# Side-chain swaps in a minibinder against a DUF3224 protein

How do you grip a surface that is partly oily and partly polar? This site on a bacterial DUF3224 domain-containing protein combines methionine-rich strands with loops that expose backbone groups and an aspartate. A binder must fit that shape and compensate any polar group it takes away from water.

Target sequence: MTMHASGTFEVKMAPQPVQDGIGDPGIGRMALDKQFHGDLDATGKGQMLAAGTDVPGSAGYVALERVSGTLHGRRGTFALQHSGTMTRGAPQLSITVVPDSATGELLGLAGKLAITIADGKHSYDFEYTLPDAS

Starting binder, 91 residues: SNKNYSKKEVKEKIAEVKEKVKGWKEALEKIKNIEQLKLQAEDLKELIAKAEKLVKELEEKKEQKDIKKVIAQFKNVRHHAHAAIAVFKMV

Backbone model:
């Protein structure tokens, strides 16, 4: 049975050092901290790589974050993976649960998360499934 | 690239950087009063400051090796700034 959890979140992004000599120092590295509110009451902590371009509003990113807290009252952890692009201002995101990443009362969690940003406020809709209780 | 930069090309690069910084300042103005985006605004502010410092360095450098290094550093700053601006709207 597909369930939906919704709410808001705050996000911090902190640039991380990039190394010259191996890899592309033009690819940005950022740490992510999130505080989720609502049906998901949890923290997120992650790492991001971002590729900017010469065109403002065109970029791509990937990220992984671990979420820890409660989802509709069930306690545990899980990981989310992000793939996102923006094309001259138009975003396209895919955010899904890393397979078999969930722990605790969330064991077997699968799902996808959508982000909406309006007036600087970040909201989420997390569409998920859990195995049936036996 | 590996090519040398003429005095005209350096001047054009400086003008290009200044125009990009103007756009980043406009983006900063749109988000600086948004509570949830305070740290993103601080990050963009630092990238703007780095770009302005690189403009001053580019105005001072005379050796092709140094000019190429500053231009390469600006390319990285520009890509970081454009990523930061876009990512503010996605994560």
């Amino acid at each position: 049975m597909t369930m939906h959890a919704s709410g808001t979140f705050e996000v911090k992004m902190a640039p991380q050092p990039v190394q010259d000599g191996i890899g592309d120092p033009g690819i940005g590295r950022m740490a992510l901290d999130k505080q989720f509110h609502g049906d998901l009451d949890a923290t997120g902590k992650g790492q991001m790589l971002a590729a900017g371009t010469d065109v403002p509003g065109s970029a791509g990113y990937v990220a992984l974050e671990r979420v820890s807290g409660t989802l509709h009252g069930r306690r545990g952890t899980f990981a989310l993976q992000h793939s996102g692009t923006m094309t001259r201002g138009a975003p396209q995101l895919s955010i899904t649960v890393v397979p078999d990443s969930a722990t605790g009362e969330l064991l077997g969690l699968a799902g996808k998360l959508a982000i909406t940003i309006a007036d600087g406020k970040h909201s989420y809709d997390f569409e998920y499934t859990l195995p049936d209780a036996s | 690239s590996n090519k040398n930069y003429s005095k005209k090309e350096v001047k054009e690069k400086i003008a290009e950087v200044k125009e990009k910084v103007k756009g980043w300042k406009e983006a900063l103005e749109k988000i600086k009063n948004i509570e949830q985006l305070k740290l993103q605004a601080e990050d963009l502010k630092e990238l703007i400051a780095k770009a302005e410092k690189l403009v001053k360095e580019l105005e001072e450098k005379k050796e092709q090796k140094d000019i190429k290094k500053v231009i390469a550093q600006f390319k990285n700053v520009r890509h970081h700034a454009h990523a930061a601006i876009a990512v503010f709207k996605m994560v």

All structures and outcomes here are computed predictions, not measurements. Each variant is built on and compared with the current lead, initially the starting binder. Residues are the binder's unless marked as the target's.

1. Problem: Could valine in place of Ile34, phenylalanine in place of Leu37 and proline in place of Ala83 weaken binding? Solution: Yes, predicted binding falls sharply, and no reliable complex emerges. Ala83 rests against target Ala50, while the two loop residues only graze the target. Proline may disrupt helix 3, though the three effects cannot be separated.

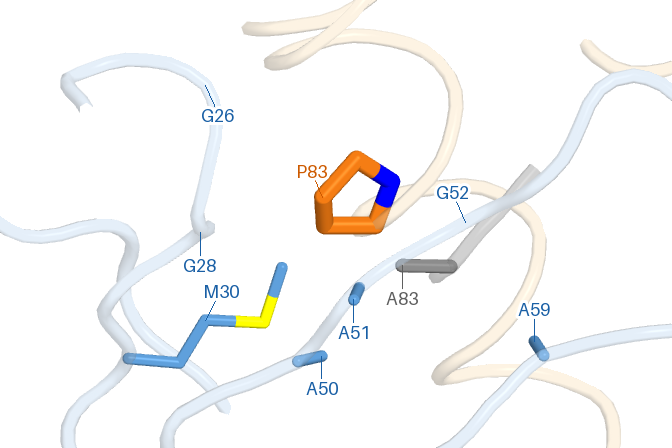
Proline in place of Ala83 near target Ala50, with the old side chain gray, the new orange and target residues blue. In every panel, a dashed line is a polar contact in that particular model; a bond that most other predictions lack is treated as absent in the text.

2. Problem: Does arginine in place of His82 hold the target more firmly? Solution: No, less firmly, the prediction says. Histidine hydrogen-bonds to the backbone of target Thr53 and lies against target Asp54 and Pro56. Arginine yields no dependable placement, suggesting that this loop prefers a compact polar ring.

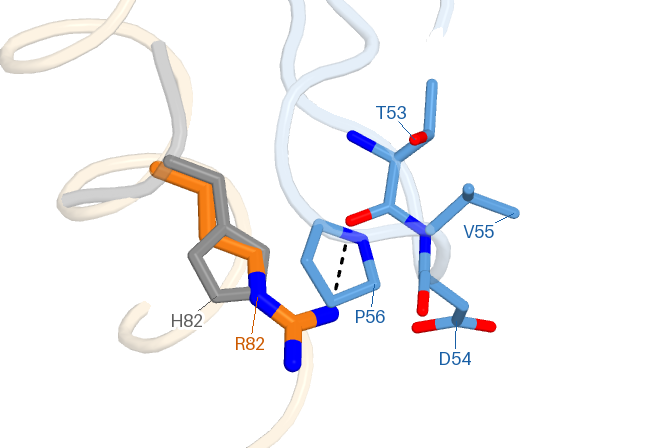
Arginine in place of His82, beside target Thr53 through Pro56.

3. Problem: How does isoleucine in place of Met90 change binding? Solution: It erodes predicted binding, leaving the docking uncertain. Methionine nestles among target Tyr61, Gly84, Thr85, Met86, Pro91 and Leu93, where a shorter, branched chain probably fits poorly.

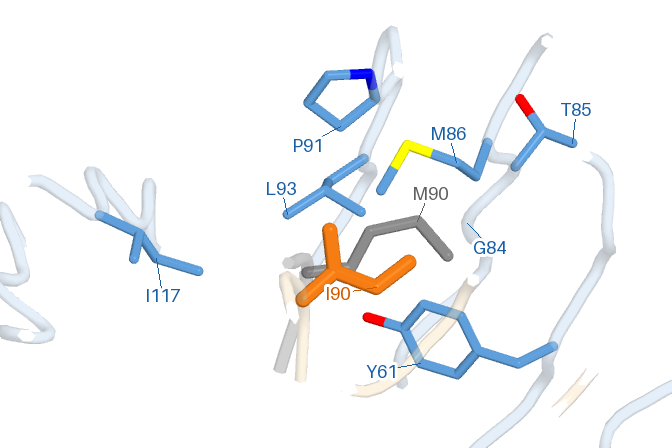
Isoleucine in place of Met90, near target Tyr61, Met86 and Leu93.

4. Problem: Would arginine in place of His79, asparagine in place of His82 and alanine in place of Val91 improve the current lead? Solution: No, a predicted setback, with no trustworthy arrangement. The histidines hydrogen-bond to target Asp54 and Thr53, and Val91 touches target Met13, Met48 and Tyr61. Disturbing any of these could be responsible.

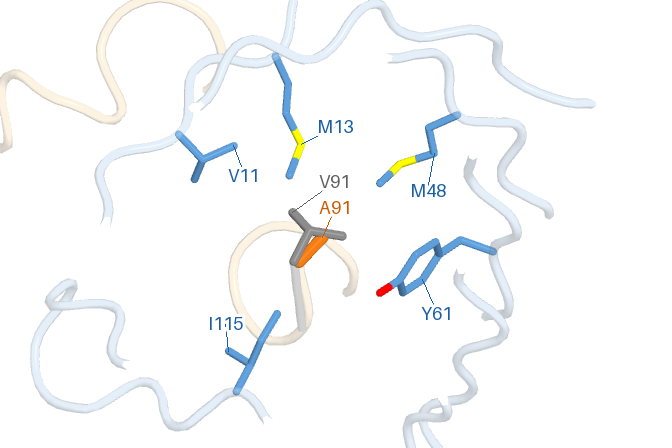
Alanine in place of Val91, near target Met13, Met48 and Tyr61.

5. Problem: Could leucine in place of His82 weaken the interaction? Solution: Yes, weaker binding is expected, and the complex is poorly defined. Leucine's side chain cannot hydrogen-bond to the backbone of target Thr53, so oily bulk seems an inadequate substitute.

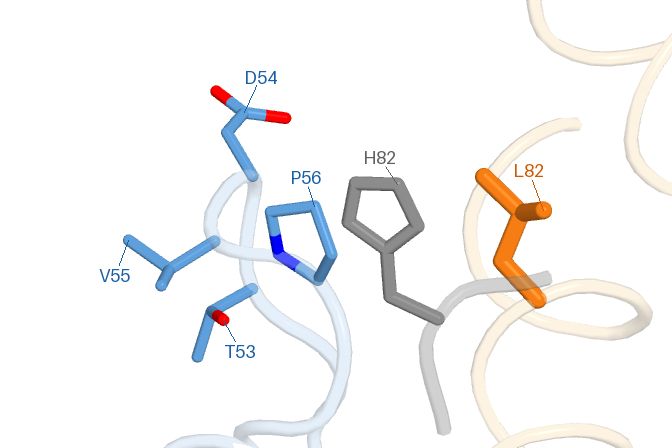
Leucine in place of His82, beside target Thr53 through Pro56.

6. Problem: Does tryptophan in place of Leu37 give a firmer grip? Solution: No, the modelled grip is about as firm. Leucine skims target Gly120 and His122, whereas tryptophan settles against target Val11 and His122. Gln40 also gains a hydrogen bond to the backbone of target Met13. The added contact brings no clear benefit, so leucine stays.

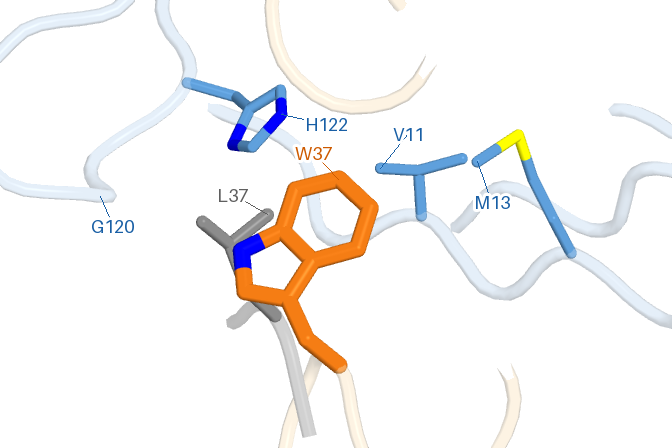
Tryptophan in place of Leu37, near target Val11 and His122.

7. Problem: What does tyrosine in place of Val87 do to binding? Solution: It lowers predicted binding, and no convincing fit appears. Valine sits against target Met13, Met48 and Tyr61, a hydrophobic patch that may lack room here for a large ring.

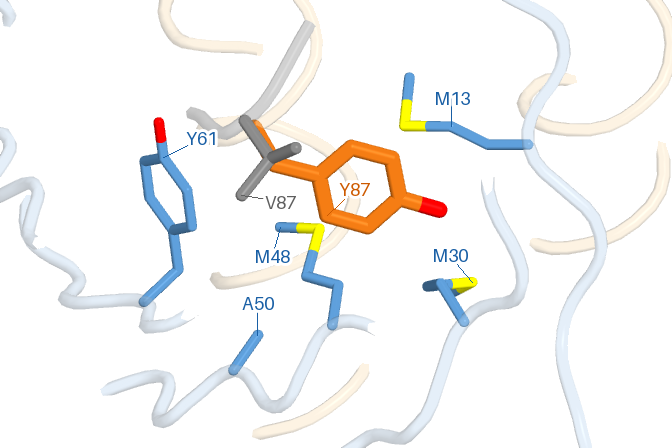
Tyrosine in place of Val87, near target Met13, Met48 and Tyr61.

8. Problem: Would tyrosine in place of Leu37 improve the current lead? Solution: Yes, a predicted improvement, and it is carried forward. Where leucine hardly reached, tyrosine leans on target His122 and hydrogen-bonds to both that residue and the backbone of target Gly120. Since tryptophan made little difference, the hydroxyl probably matters more than ring size.

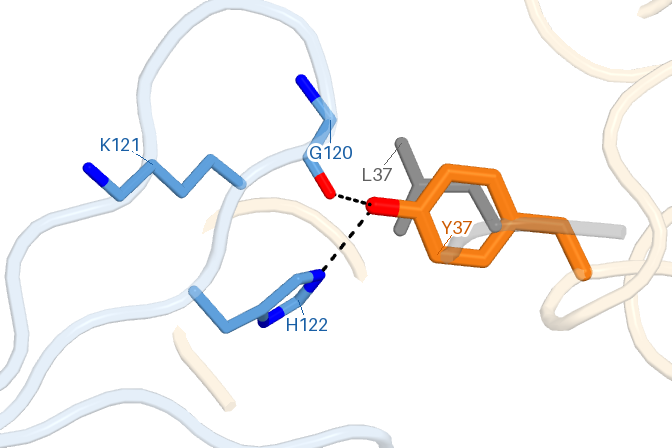
Tyrosine in place of Leu37, near target Gly120 and His122.

9. Problem: Could threonine in place of Asn76, with phenylalanine in place of both His82 and Val91, weaken binding? Solution: Yes, the computed loss is large, with no credible docking. Asn76 touches target Gly26, His82 bonds to the backbone of target Thr53, and Val91 meets the hydrophobic patch. Losing histidine plausibly contributes, given the single swaps there.

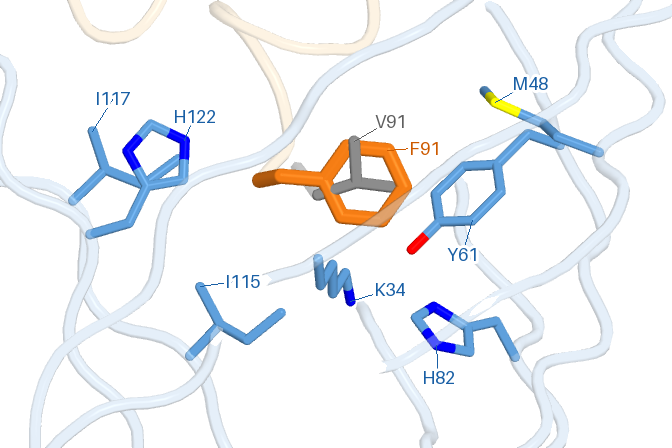
Phenylalanine in place of Val91, near target Met48 and Tyr61.

10. Problem: Is the target held more firmly with isoleucine in place of Val91? Solution: No, about as firmly in the prediction, so valine stays. Isoleucine keeps target Met13, Met48 and Tyr61 and adds target Leu32 and His82, while Asn76 reaches target Pro25. The extra carbon appears to be simply tolerated.

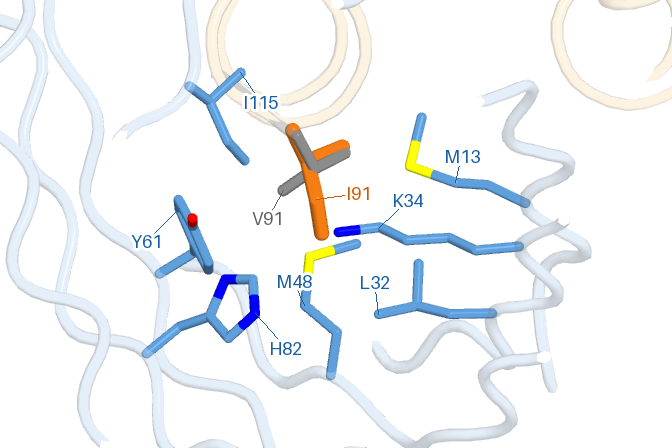
Isoleucine in place of Val91, near target Leu32, Met48 and His82.

11. Problem: How do glutamate in place of both Arg78 and Phe88, and leucine in place of Ala86, change binding? Solution: They erode predicted binding severely, leaving the binder's position unclear. Arg78 forms a salt bridge with target Asp54, which glutamate could repel. Ala86 and Phe88 touch target Met86 and Met13 respectively, where added bulk or charge may also hurt.

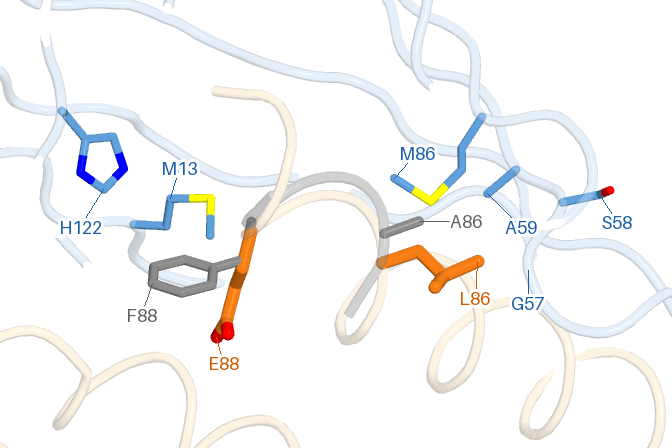
Leucine in place of Ala86 and glutamate in place of Phe88, near target Met86 and Met13.

12. Problem: Would tyrosine in place of Asp43 make a better binder? Solution: Yes, a large predicted improvement, and this variant becomes the current lead. From helix 2, aspartate touches target Pro15, while tyrosine covers both target Pro15 and Met30. A ring likely suits these nonpolar partners better than a charge does. Meanwhile, Gln40 takes over Gln36's hydrogen bond to the backbone of target Val11.

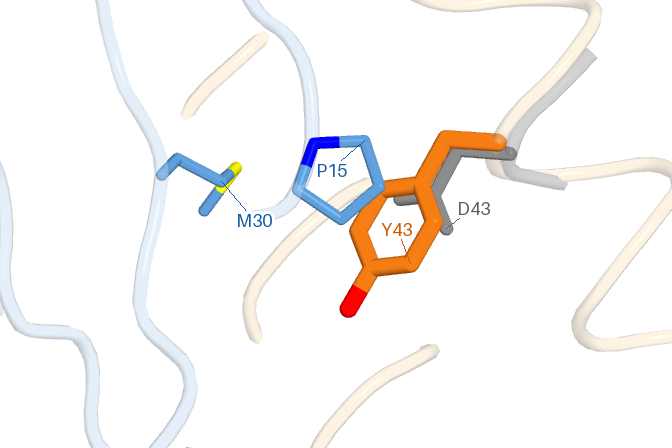
Tyrosine in place of Asp43, near target Pro15 and Met30.

13. Problem: Could tyrosine in place of Val17, asparagine in place of Lys20 and leucine in place of Phe88 weaken binding? Solution: Unlikely; they are predicted to strengthen it, and all three are kept. Position 17 has no lasting target contact either way, position 20 loses a glancing touch on target Asp54 and Pro56, and position 88 still meets target Met13. The bond to target Val11 returns to Gln36. These contacts do not clearly explain the gain.

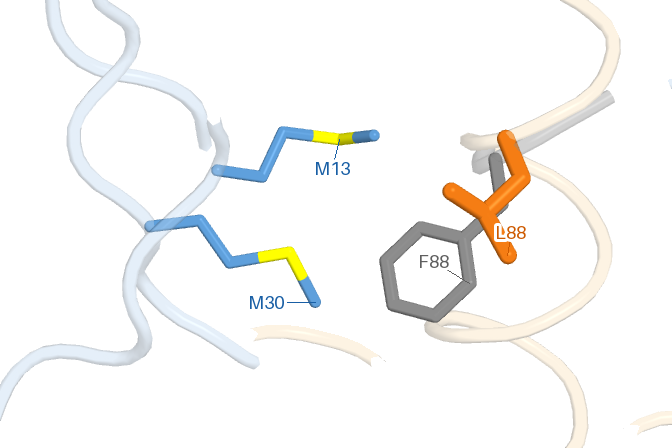
Leucine in place of Phe88, near target Met13 and Met30.

14. Problem: Do isoleucine in place of Tyr43, threonine in place of His79 and glutamine in place of Val87 tighten the hold? Solution: No, the modelled hold is far looser. Position 43 still meets target Pro15, but position 79 loses its hydrogen bond to target Asp54, and position 87 loses target Met30 and Tyr61. A polar amide on the hydrophobic patch is one possible cause.

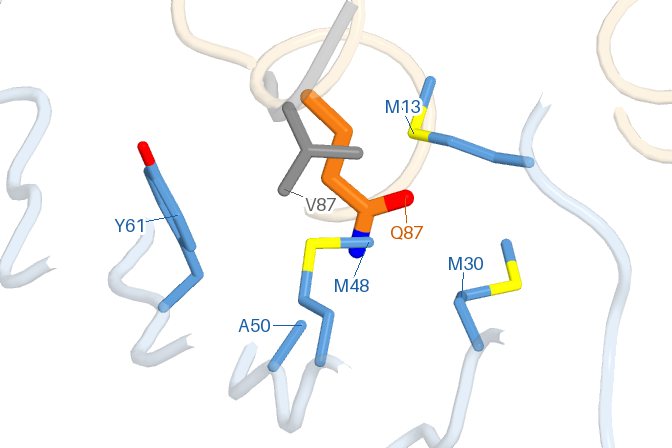
Glutamine in place of Val87, near target Met13, Met48 and Tyr61.

15. Problem: How do asparagine in place of Gln36, glutamine in place of Tyr37 and tyrosine in place of Val91 affect binding? Solution: They reduce predicted binding. Positions 36 and 37 give up hydrogen bonds to target Val11, Gly120 and His122. Tyr91 spreads further than valine and hydrogen-bonds to target Glu65, apparently without making up the loss.

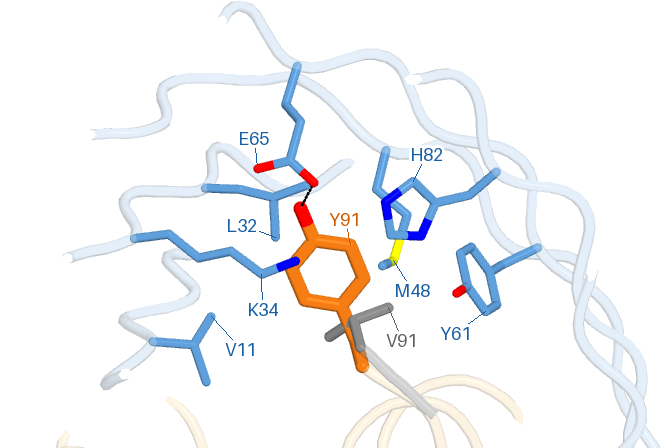
Tyrosine in place of Val91, near target Leu32, Tyr61 and Glu65.

16. Problem: Would tyrosine in place of His79 improve the current lead? Solution: No, it is predicted to be a lateral change, and histidine stays. Tyrosine keeps target Gly52 and Thr53 but loses the hydrogen bond to target Asp54. Two new links may compensate: Lys75 forms a salt bridge with that aspartate, and Asn76 bonds to the backbone of target Gly26.

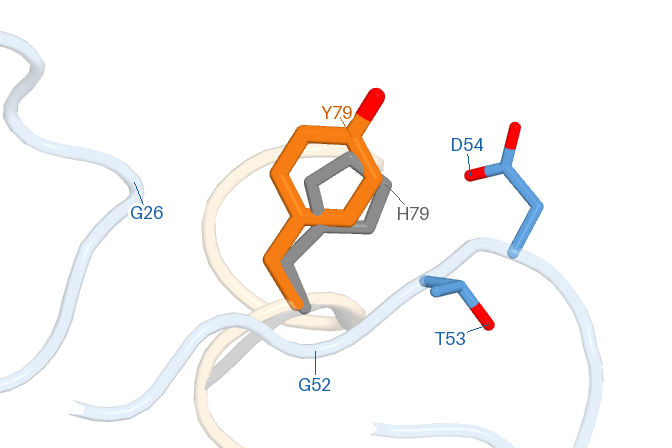
Tyrosine in place of His79, near target Gly52, Thr53 and Asp54.

17. Problem: Could glutamine in place of Lys89 weaken the interaction? Solution: Unlikely; it is expected to stay similar, and lysine is retained. Both side chains lie against target Met86, suggesting that this contact needs no positive charge.

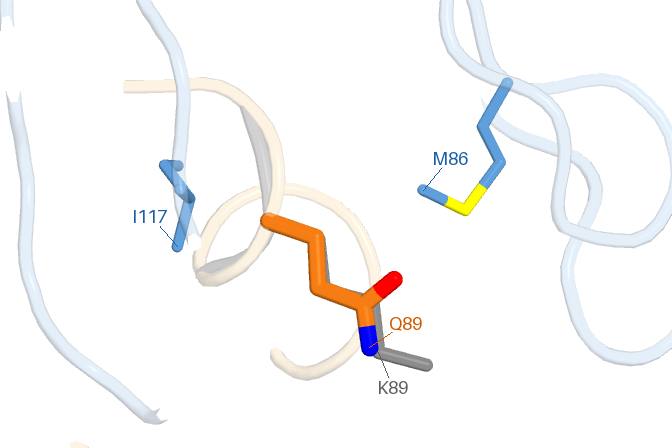
Glutamine in place of Lys89, near target Met86 and Ile117.

18. Problem: Does arginine in place of Met90 secure the target more firmly? Solution: No, far less firmly by prediction. Arginine keeps target Tyr61, Met86 and Pro91 but loses target Gly84, Thr85 and Leu93. Although its backbone hydrogen-bonds to target Tyr61, placing a charge in this largely nonpolar pocket is probably costly.

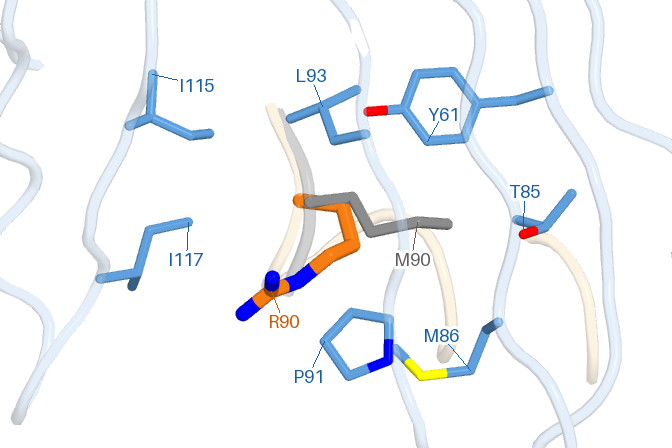
Arginine in place of Met90, near target Tyr61, Met86 and Leu93.

The best design overall is variant 13, predicted to bind far better than the start. It carries Tyr17, Asn20, Tyr37, Tyr43 and Leu88.

Final sequence: SNKNYSKKEVKEKIAEYKENVKGWKEALEKIKNIEQYKLQAEYLKELIAKAEKLVKELEEKKEQKDIKKVIAQFKNVRHHAHAAIAVLKMV

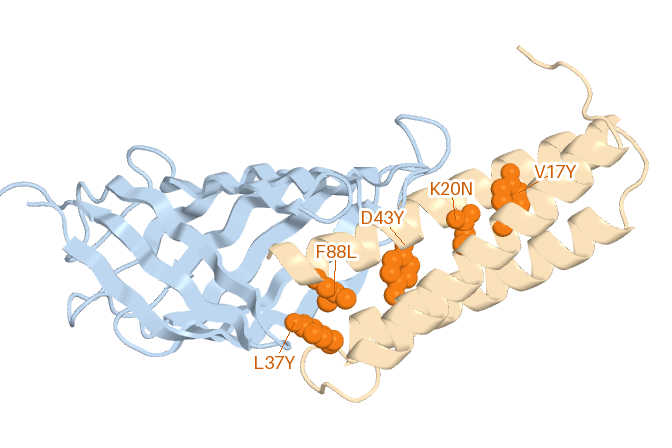
The final complex, with the target pale blue, the binder pale orange and side chains that differ from the start as orange spheres.

So what does this target want? The predictions favor an interface carried by helix 3, with flexible, uncharged Met90 beside target Tyr61 and Leu93, and compact, hydrophobic Val87 against target Met13 and Met48. They also favor His82 bonding to the backbone of target Thr53, alongside Arg78 and His79 at target Asp54. Beyond that helix, they prefer tyrosine at 37, for hydrogen bonding to target His122, and at 43, for covering target Pro15.

Tyrosine at 79, glutamine at 89 and isoleucine at 91 each appear tolerated. The predictions disfavor isoleucine or arginine at 90, tyrosine at 87, and leucine or arginine at 82. Proline at 83, glutamate at 78 or 88, and glutamine at 87 also look risky, though each is seen only alongside other swaps.